Student: The target is a bacterial STAS domain-containing protein: MPIEYRKNLAVLTDNVTVEEAEGLLGWVQERPEARVDLAGCQHLHTAVLQVLMAADLRVTAWPADAELTAWLRTVLRDRQAA

The starting nanobody, numbered sequentially along its chain, is: EVQLVESGGGVVQPGGSLRLSCAASGFTVSSYLMYWYRQAAGIERELIAAIFIEGFAIYVDSVKGRFTISRDNSENTMYLQMNSLRAEDTGLYYCARDRNSDGMFFPTPEHLSWGQGTLVTVSS

This is the structural model for those sequences.
């Protein structure tokens, strides 16, 4: 599974495709304290990115790929540091 | 052959407006994730805006509220409307296309198709 769900943490790994977007959305809607770990994420679908942006999730770890991290930090920069 | 041609750059005073165009050929703009980047002298290109296949647009904080990305599928062209321009907006503006049409994005510069850029100079 490219997404492992823990109590308040979603761990995204490898290629996170469009098939994961609806499940992630449903999961975050029930969890106001949800966080996301992207350390193992290599690629993701824009639908998944839109869920991450809309949910305003705190990123606990960024991808290993420097270019992907730079891009994601640009578009997820509006997250509140908490 | 994929080609991107930017136009609409020029010299403008602070507070002014410009509209950049990115005319595409060899692909349909609505089928790909598309980007605007800019490059100031001595700095690496930076992402400033993107438009998703579904039409959803994103912006970096420094341009949010001043710049608007859009596209016209009948002209196969992406646009960047730039308002309230500032001196720090001076730079070479590039449009770019992601390599895939499946919605997975690969933002590594080597994986993007690039235009040659259009120069925007904001000076009094």
């Amino acid at each position: 599974m490219p997404i492992e769900y823990r109590k308040n943490l979603a761990v995204l790994t490898d290629n996170v495709t469009v098939e994961e977007a609806e499940g992630l959305l449903g999961w975050v809607q029930e969890r106001p304290e949800a966080r996301v770990d992207l350390a193992g994420c290599q690629h993701l679908h824009t639908a998944v990115l839109q869920v991450l942006m809309a949910a305003d999730l705190r990123v606990t770890a960024w991808p290993a790929d420097a270019e992907l991290t730079a891009w994601l930090r640009t578009v997820l920069r509006d997250r509140q540091a908490a | 052959e994929v080609q991107l041609v930017e136009s609409g750059g020029g010299v403008v005073q602070p507070g002014g407006s410009l509209r950049l165009s990115c005319a595409a050929s060899g692909f349909t703009v609505s089928s790909y994730l598309m980007y605007w980047y800019r490059q100031a002298a001595g700095i690496e290109r930076e992402l400033i805006a993107a438009i998703f296949i579904e039409g959803f647009a994103i912006y970096v904080d420094s341009v949010k509220g001043r710049f608007t990305i859009s596209r016209d599928n009948s002209e196969n062209t992406m646009y960047l409307q730039m308002n309230s321009l500032r001196a720090e907006d001076t730079g070479l503006y590039y449009c770019a296309r992601d390599r895939n049409s499946d919605g997975m994005f690969f933002p590594t510069p080597e994986h993007l198709s690039w235009g040659q850029g259009t120069l925007v100079t904001v000076s009094s």

Tutor: All structures and outcomes here are computed predictions, with nothing measured in a lab.

Student: Can F56Y+H111G be regarded as beneficial for engaging the target? Binder Phe56, in CDR2, rests against target Gln50 and Met53, while His111, in CDR3, has no stable contact.

Tutor: Yes, it is predicted to be beneficial and becomes the current lead. Tyr56 keeps the same partners and Gly111 gains none, so their contacts don't explain the gain.

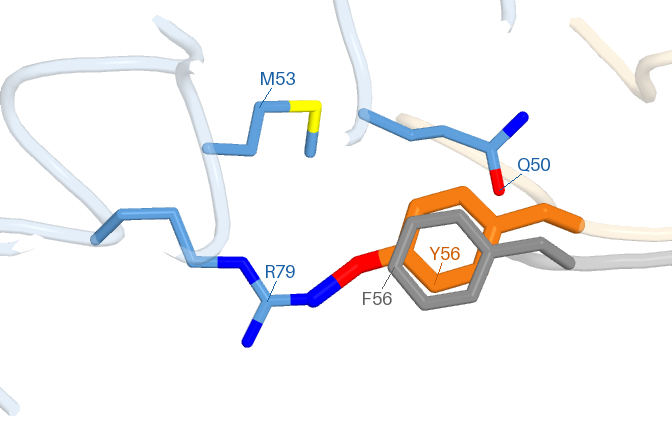
F56Y beside target Gln50, Met53 and Arg79, with the old side chain gray, the new one orange and target residues blue. Dashes in these pictures mark polar contacts in a single prediction; a bond that most other predictions lack is treated as absent in the text.

Student: Suppose F106R+T108S is introduced into CDR3, where Phe106 lies against target His43 and Thr108 grazes target Glu67. What happens to binding?

Tutor: It is expected to improve, and both edits carry forward. The new residues keep those contacts. Arginine may suit this polar patch better than phenylalanine, but neither edit is tested alone.

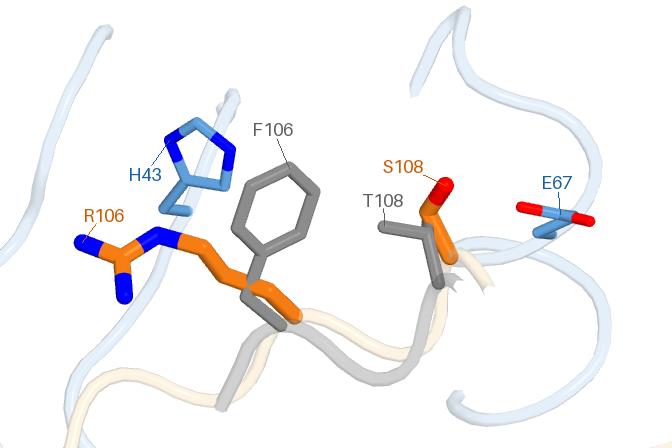
F106R+T108S beside target His43 and Glu67.

Student: Is Y59F+F105H a help, a hindrance or neither? In CDR2, Tyr59 brushes target Trp71 and Thr74. In CDR3, Phe105 meets target Leu68 and Trp71 and shares a backbone hydrogen bond with Leu44.

Tutor: A large predicted hindrance. The candidate cannot be placed reliably on the target. Polar histidine probably suits that hydrophobic surface poorly, though losing the tyrosine hydroxyl may also matter.

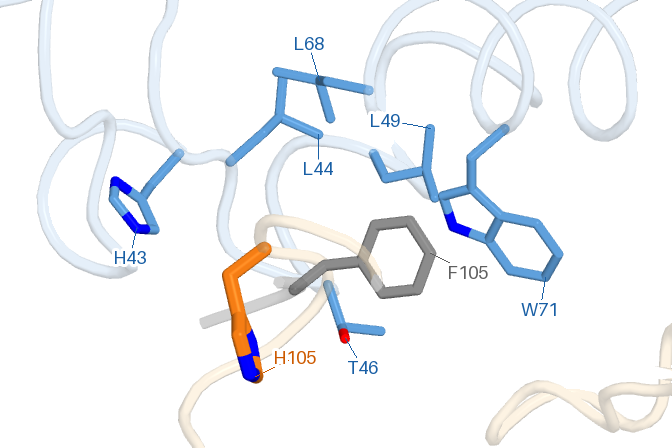
F105H among target His43, Leu44, Thr46, Leu49, Leu68 and Trp71.

Student: Good or bad for binding: L33F+D102S? Leu33, in CDR1, contacts target Thr46, and Asp102, in CDR3, just reaches target His45.

Tutor: Very bad, by prediction, with no dependable binding arrangement. Phenylalanine might crowd target Thr46, but there are no contacts to check that against.

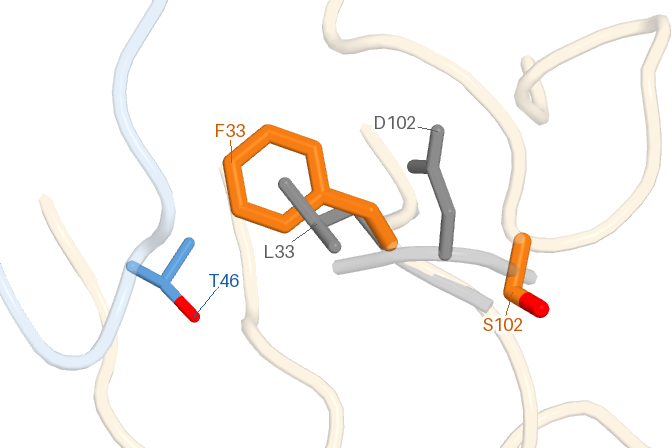
L33F+D102S near target Thr46, laid onto the earlier design's pose.

Student: Can E54Q+Y59H be considered beneficial? Glu54, in CDR2, hydrogen-bonds to target Gln50, and binder Tyr59 skims target Trp71 and Thr74.

Tutor: No, it is modelled as detrimental. Gln54 holds no lasting contact, and His59 only brushes target Thr74. The lost hydrogen bond is a plausible contributor.

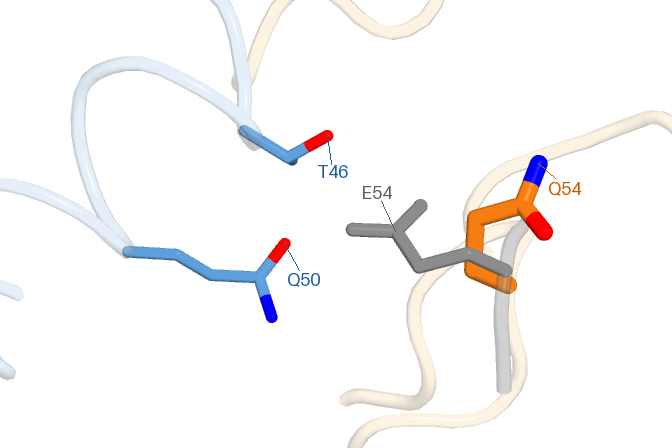
E54Q beside target Thr46 and Gln50.

Student: What would F52M+E54D do? Phe52, in CDR2, covers target Thr46, Leu49 and Gln50, and binder Glu54 bonds to that same glutamine.

Tutor: Predicted binding weakens sharply. Asp54 keeps the hydrogen bond, but Met52 misses target Gln50. A flexible chain may fill this space less well than a flat ring.

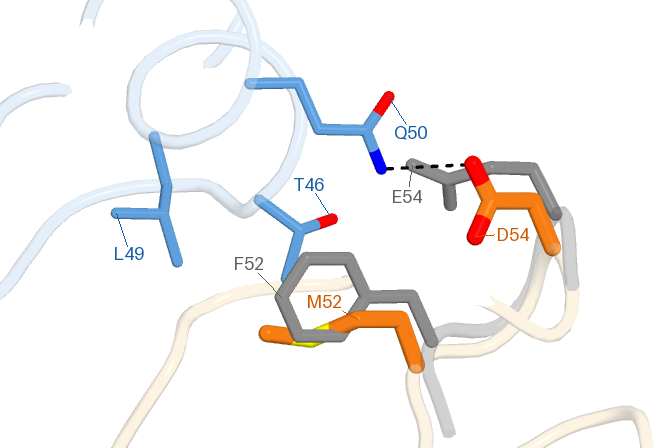
F52M+E54D beside target Thr46, Leu49 and Gln50.

Student: What is your verdict on L33N+Y56F? Binder Leu33 sits against target Thr46, and binder Tyr56 against target Gln50 and Met53.

Tutor: A predicted help, making this the current lead. Asn33 only grazes target Thr46, while the restored Phe56 adds target Thr46 and Leu49. Binder Phe52 loses target Gln50, and binder Glu54 trades its bond there for bonds to target Thr46 and the Ala47 backbone. Together, the edits may let CDR2 settle closer around that threonine.

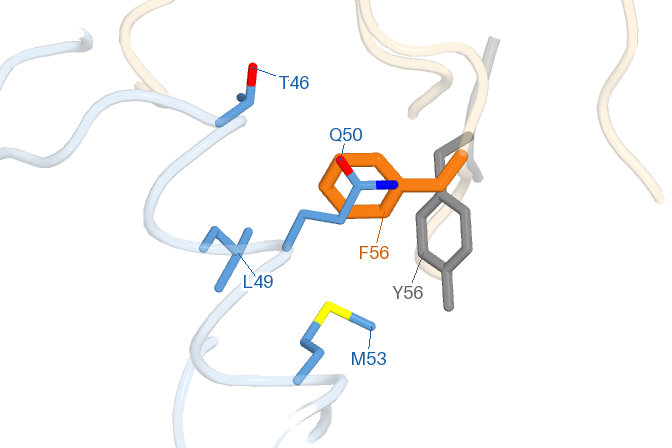
Y56F beside target Thr46, Leu49, Gln50 and Met53.

Student: Good or bad: G103H+P107I, in CDR3? Gly103 hydrogen-bonds through its backbone to target Thr46, and Pro107 leans on target Glu67 and Trp71.

Tutor: Very bad in the prediction. His103 adds target His45 and Ile107 adds target Leu68, but binder Glu54 loses target Ala47. Glycine and proline may shape the loop in ways extra contacts cannot replace.

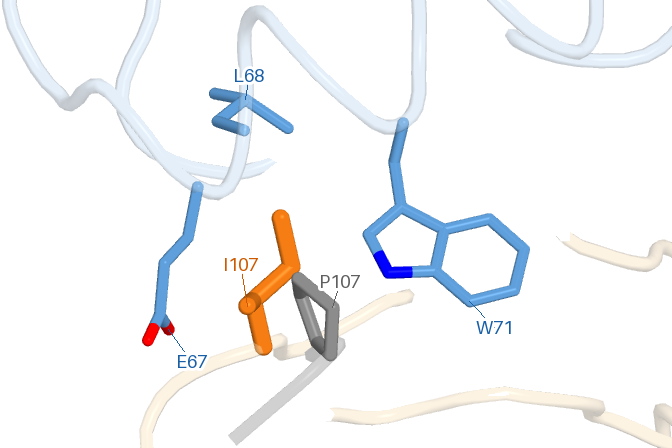
P107I beside target Glu67, Leu68 and Trp71.

Student: Is S108T+G111Y beneficial? Binder Ser108 lightly touches target Glu67, and binder Gly111 has no regular partner.

Tutor: No, it is predicted to be detrimental. Thr108 hydrogen-bonds to target Asp65 and Tyr111 meets target His43, but binder Glu54 again loses target Ala47, which may outweigh those gains.

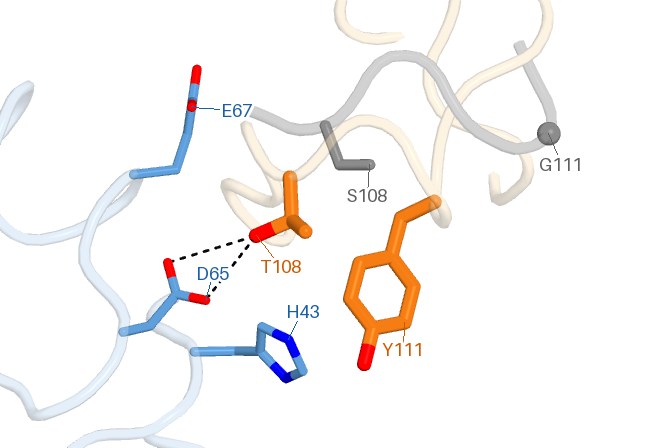
S108T+G111Y beside target His43, Asp65 and Glu67.

Student: Suppose the binder takes N33L+G111Y. Its Asn33 grazes target Thr46, and its Gly111 makes no steady contact. What happens?

Tutor: Little change is expected, so the current lead stays. Leu33 rests on target Thr46, Tyr111 skims target His43, and binder Glu54 returns to target Gln50. The contacts gained and lost may roughly balance.

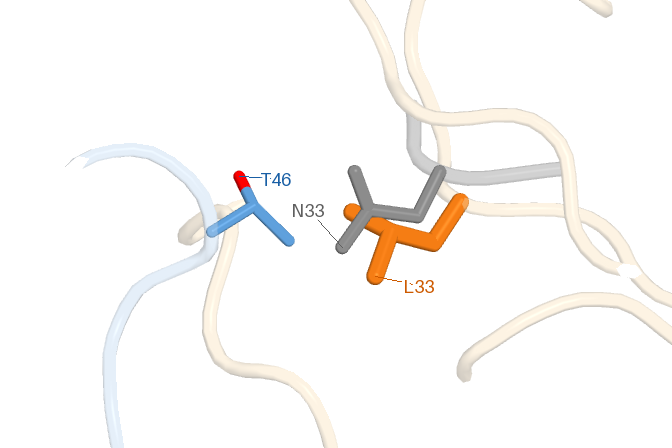
N33L beside target Thr46.

Student: Help, hindrance or neither: D102Q+M104A? In CDR3, the Asp102 backbone bonds to target His45, and Met104 nestles among target Thr17, His43, Leu44 and His45.

Tutor: A major computed hindrance, leaving no trustworthy placement. Alanine is probably too short to span methionine's site, though the other edit may contribute.

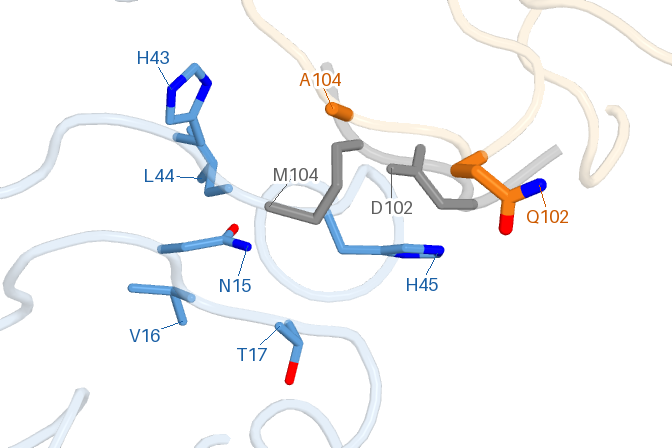
D102Q+M104A near target Thr17, His43, Leu44 and His45.

Student: Good or bad: N33L+N100R? Binder Asn33 just reaches target Thr46, and Asn100, in CDR3, has no lasting contact.

Tutor: Bad, as modelled. Leu33 meets target Thr46 and binder Glu54 shifts to target Gln50, while Arg100 finds no partner. Since N33L+G111Y is about neutral, suspicion falls on the arginine, but the contacts don't show why.

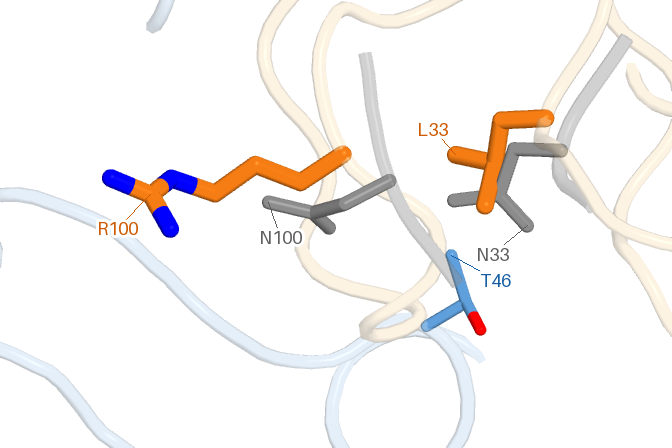
N33L+N100R with target Thr46.

Student: Can F52Q+M104G be regarded as beneficial? Binder Phe52 covers target Thr46 and Leu49, and binder Met104 spans target Thr17 and His43 through His45.

Tutor: No, it is predicted to be highly detrimental, and no convincing complex emerges. Removing two large hydrophobic side chains likely strips packing from both loops.

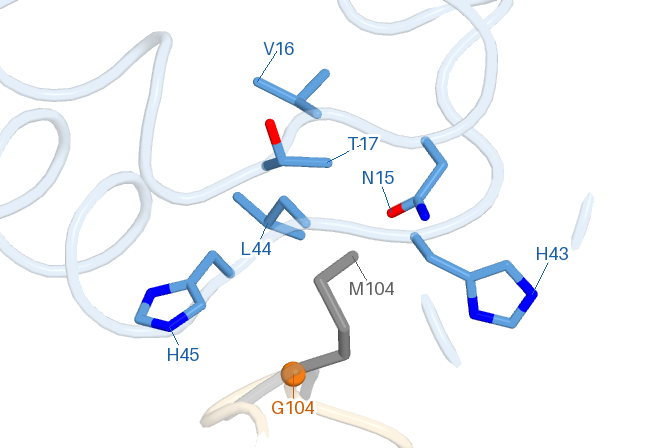
M104G near target Thr17, His43, Leu44 and His45.

Student: What would happen with G103N+F105W? Binder Gly103 bonds to target Thr46. Binder Phe105 bonds to the target's Leu44 backbone and sits among its Leu49, Leu68 and Trp71.

Tutor: Binding is expected to weaken greatly. Both backbone-to-backbone bonds survive and Asn103 presses on target His45 and Thr46, but Trp105 loses target Leu68, and binder Phe56 loses target Met53. The added bulk may disturb the fit.

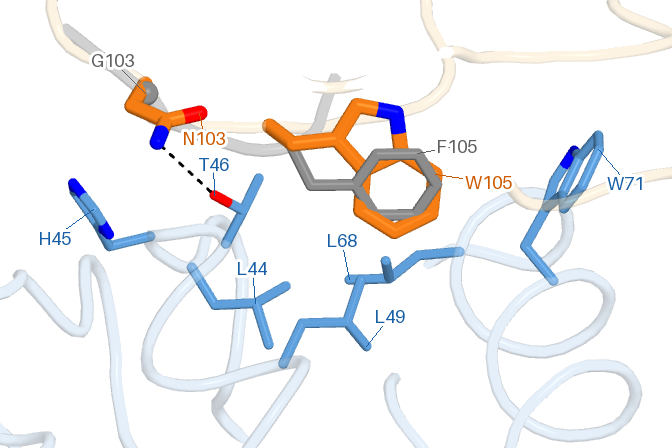
G103N+F105W among target Leu44, His45, Thr46, Leu49, Leu68 and Trp71.

Student: Your verdict on N33M+Y59K? Binder Asn33 brushes target Thr46, as binder Tyr59 does target Trp71 and Thr74.

Tutor: A severe predicted hindrance. Met33 lies against target Thr46, Lys59 holds no contact, and binder Glu54 swaps target Ala47 for Gln50. Leucine at binder position 33 accompanies a similar shift at less cost, so the missing tyrosine ring may matter.

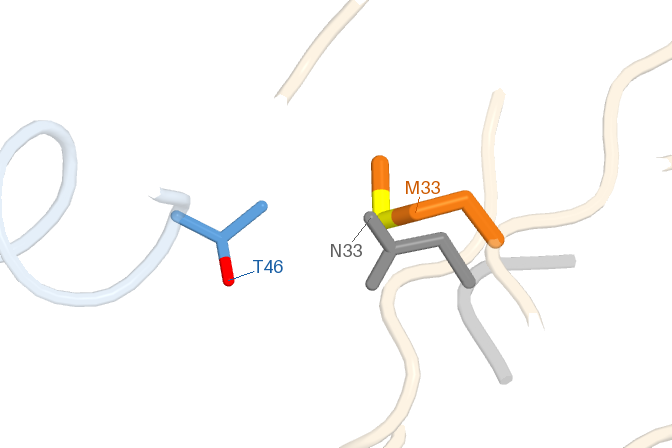
N33M beside target Thr46.

Student: Good or bad: F56H+M104I? Binder Phe56 covers target Thr46, Leu49, Gln50 and Met53, and binder Met104 reaches target Thr17 and His43 through His45.

Tutor: Very bad, by prediction. His56 retains only target Gln50, and Ile104 loses target Thr17. Histidine may be too polar, and branched isoleucine too short.

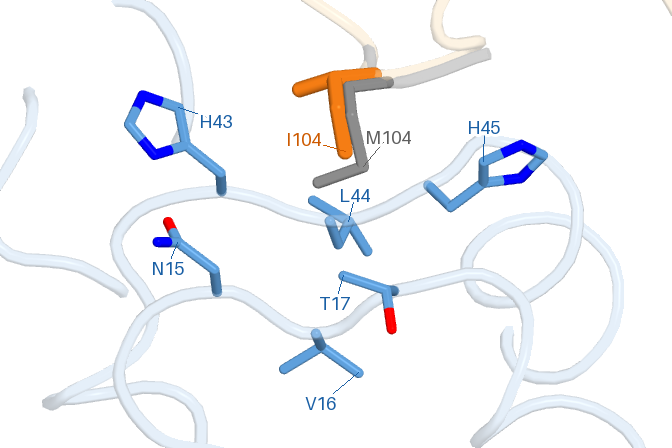
M104I near target Thr17, His43, Leu44 and His45.

Student: Is F52W+G103E beneficial? Binder Phe52 rests on target Thr46 and Leu49, and the binder's Gly103 backbone bonds to that threonine.

Tutor: No, it is computed to be strongly detrimental, and the binder's position is uncertain. Both edits add bulk near target Thr46, so crowding is plausible.

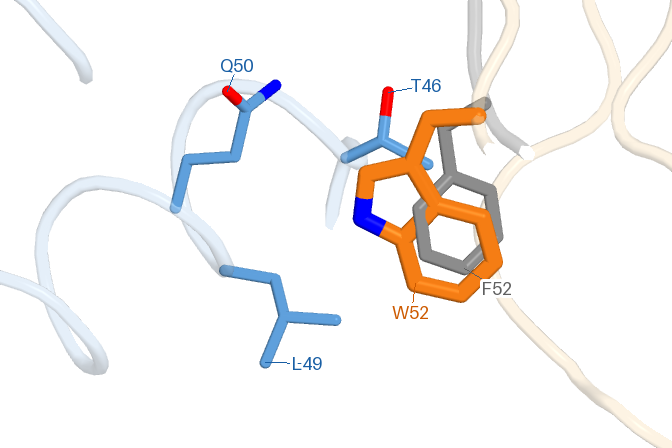
F52W beside target Thr46, Leu49 and Gln50.

Student: Suppose F56L+Y59W goes in. Binder Phe56 contacts target Thr46, Leu49, Gln50 and Met53, while binder Tyr59 skims target Trp71 and Thr74. What follows?

Tutor: Modelled binding weakens greatly. Trp59 keeps the light contacts, but Leu56 reaches only target Gln50, and binder Glu54 loses target Ala47. Leucine probably lacks the ring's breadth.

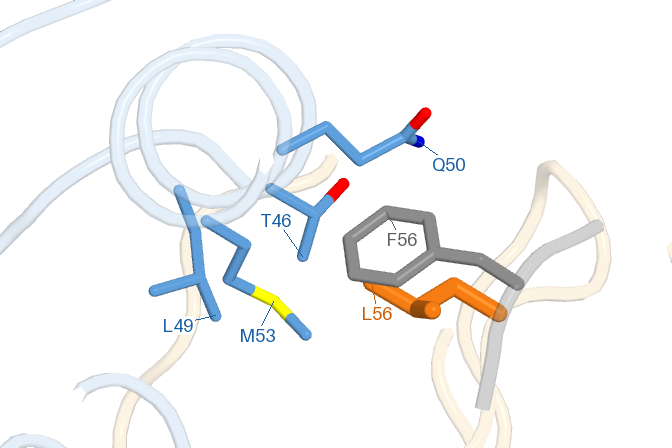
F56L beside target Thr46, Leu49, Gln50 and Met53.

Student: Help, hindrance or neither: F52L+Y59H? Binder Phe52 sits on target Thr46 and Leu49, and binder Tyr59 grazes target Trp71 and Thr74.

Tutor: A large predicted hindrance. Leu52 loses target Leu49, His59 has no stable contact, and binder Glu54 loses target Ala47. The smaller residues may leave CDR2 loosely seated.

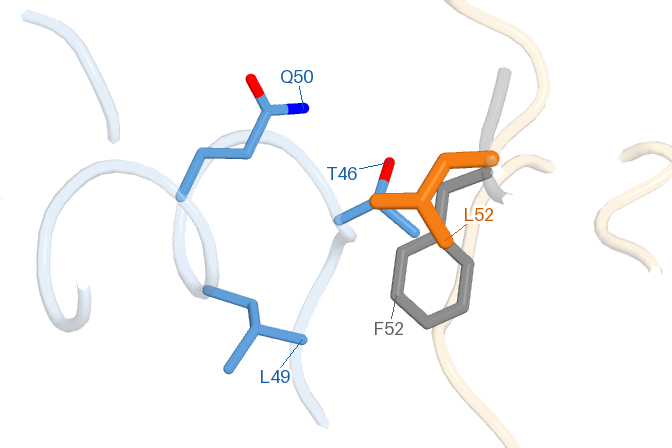
F52L beside target Thr46, Leu49 and Gln50.

Student: Which candidate is best overall?

Tutor: The one made by L33N+Y56F, which differs from the start by L33N+F106R+T108S+H111G. It is predicted to be far better than the start, with moderate confidence in its interface: EVQLVESGGGVVQPGGSLRLSCAASGFTVSSYNMYWYRQAAGIERELIAAIFIEGFAIYVDSVKGRFTISRDNSENTMYLQMNSLRAEDTGLYYCARDRNSDGMFRPSPEGLSWGQGTLVTVSS

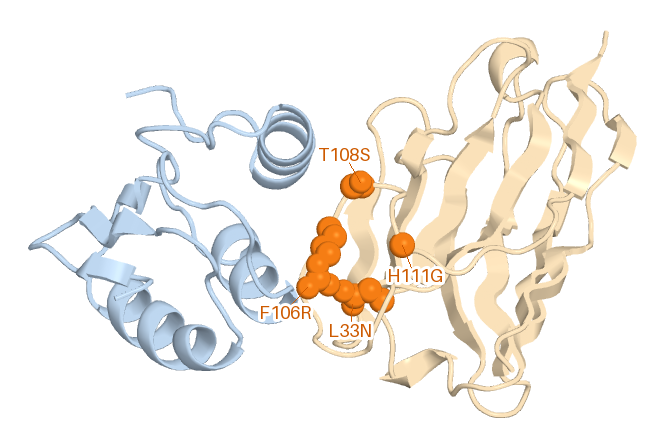
The final complex, with the target pale blue, the binder pale orange and side chains that differ from the start as orange spheres.

Student: What does this target want from a binder?

Tutor: In CDR2, the predictions favor phenylalanine at 52 and 56 against the target helix bearing Thr46 and Leu49, with binder Glu54 hydrogen-bonding to target His45, Thr46 and Ala47. In CDR3, they favor backbone bonds from Asp102, Gly103 and Phe105 to target Leu44 through Thr46, and a long, unbranched Met104 reaching target Thr17. The binder's hydrophobic Leu47, Ile58, Val60, Phe105 and Pro107 surround target Trp71.

They also favor keeping binder Tyr59, and disfavor enlarging Gly103, shortening Met104 or replacing the interface phenylalanines with polar, smaller or much bulkier residues, though tyrosine is tolerated at 56. Added contacts alone do not ensure a better prediction, and because the edits come in pairs, each single-position preference remains an inference.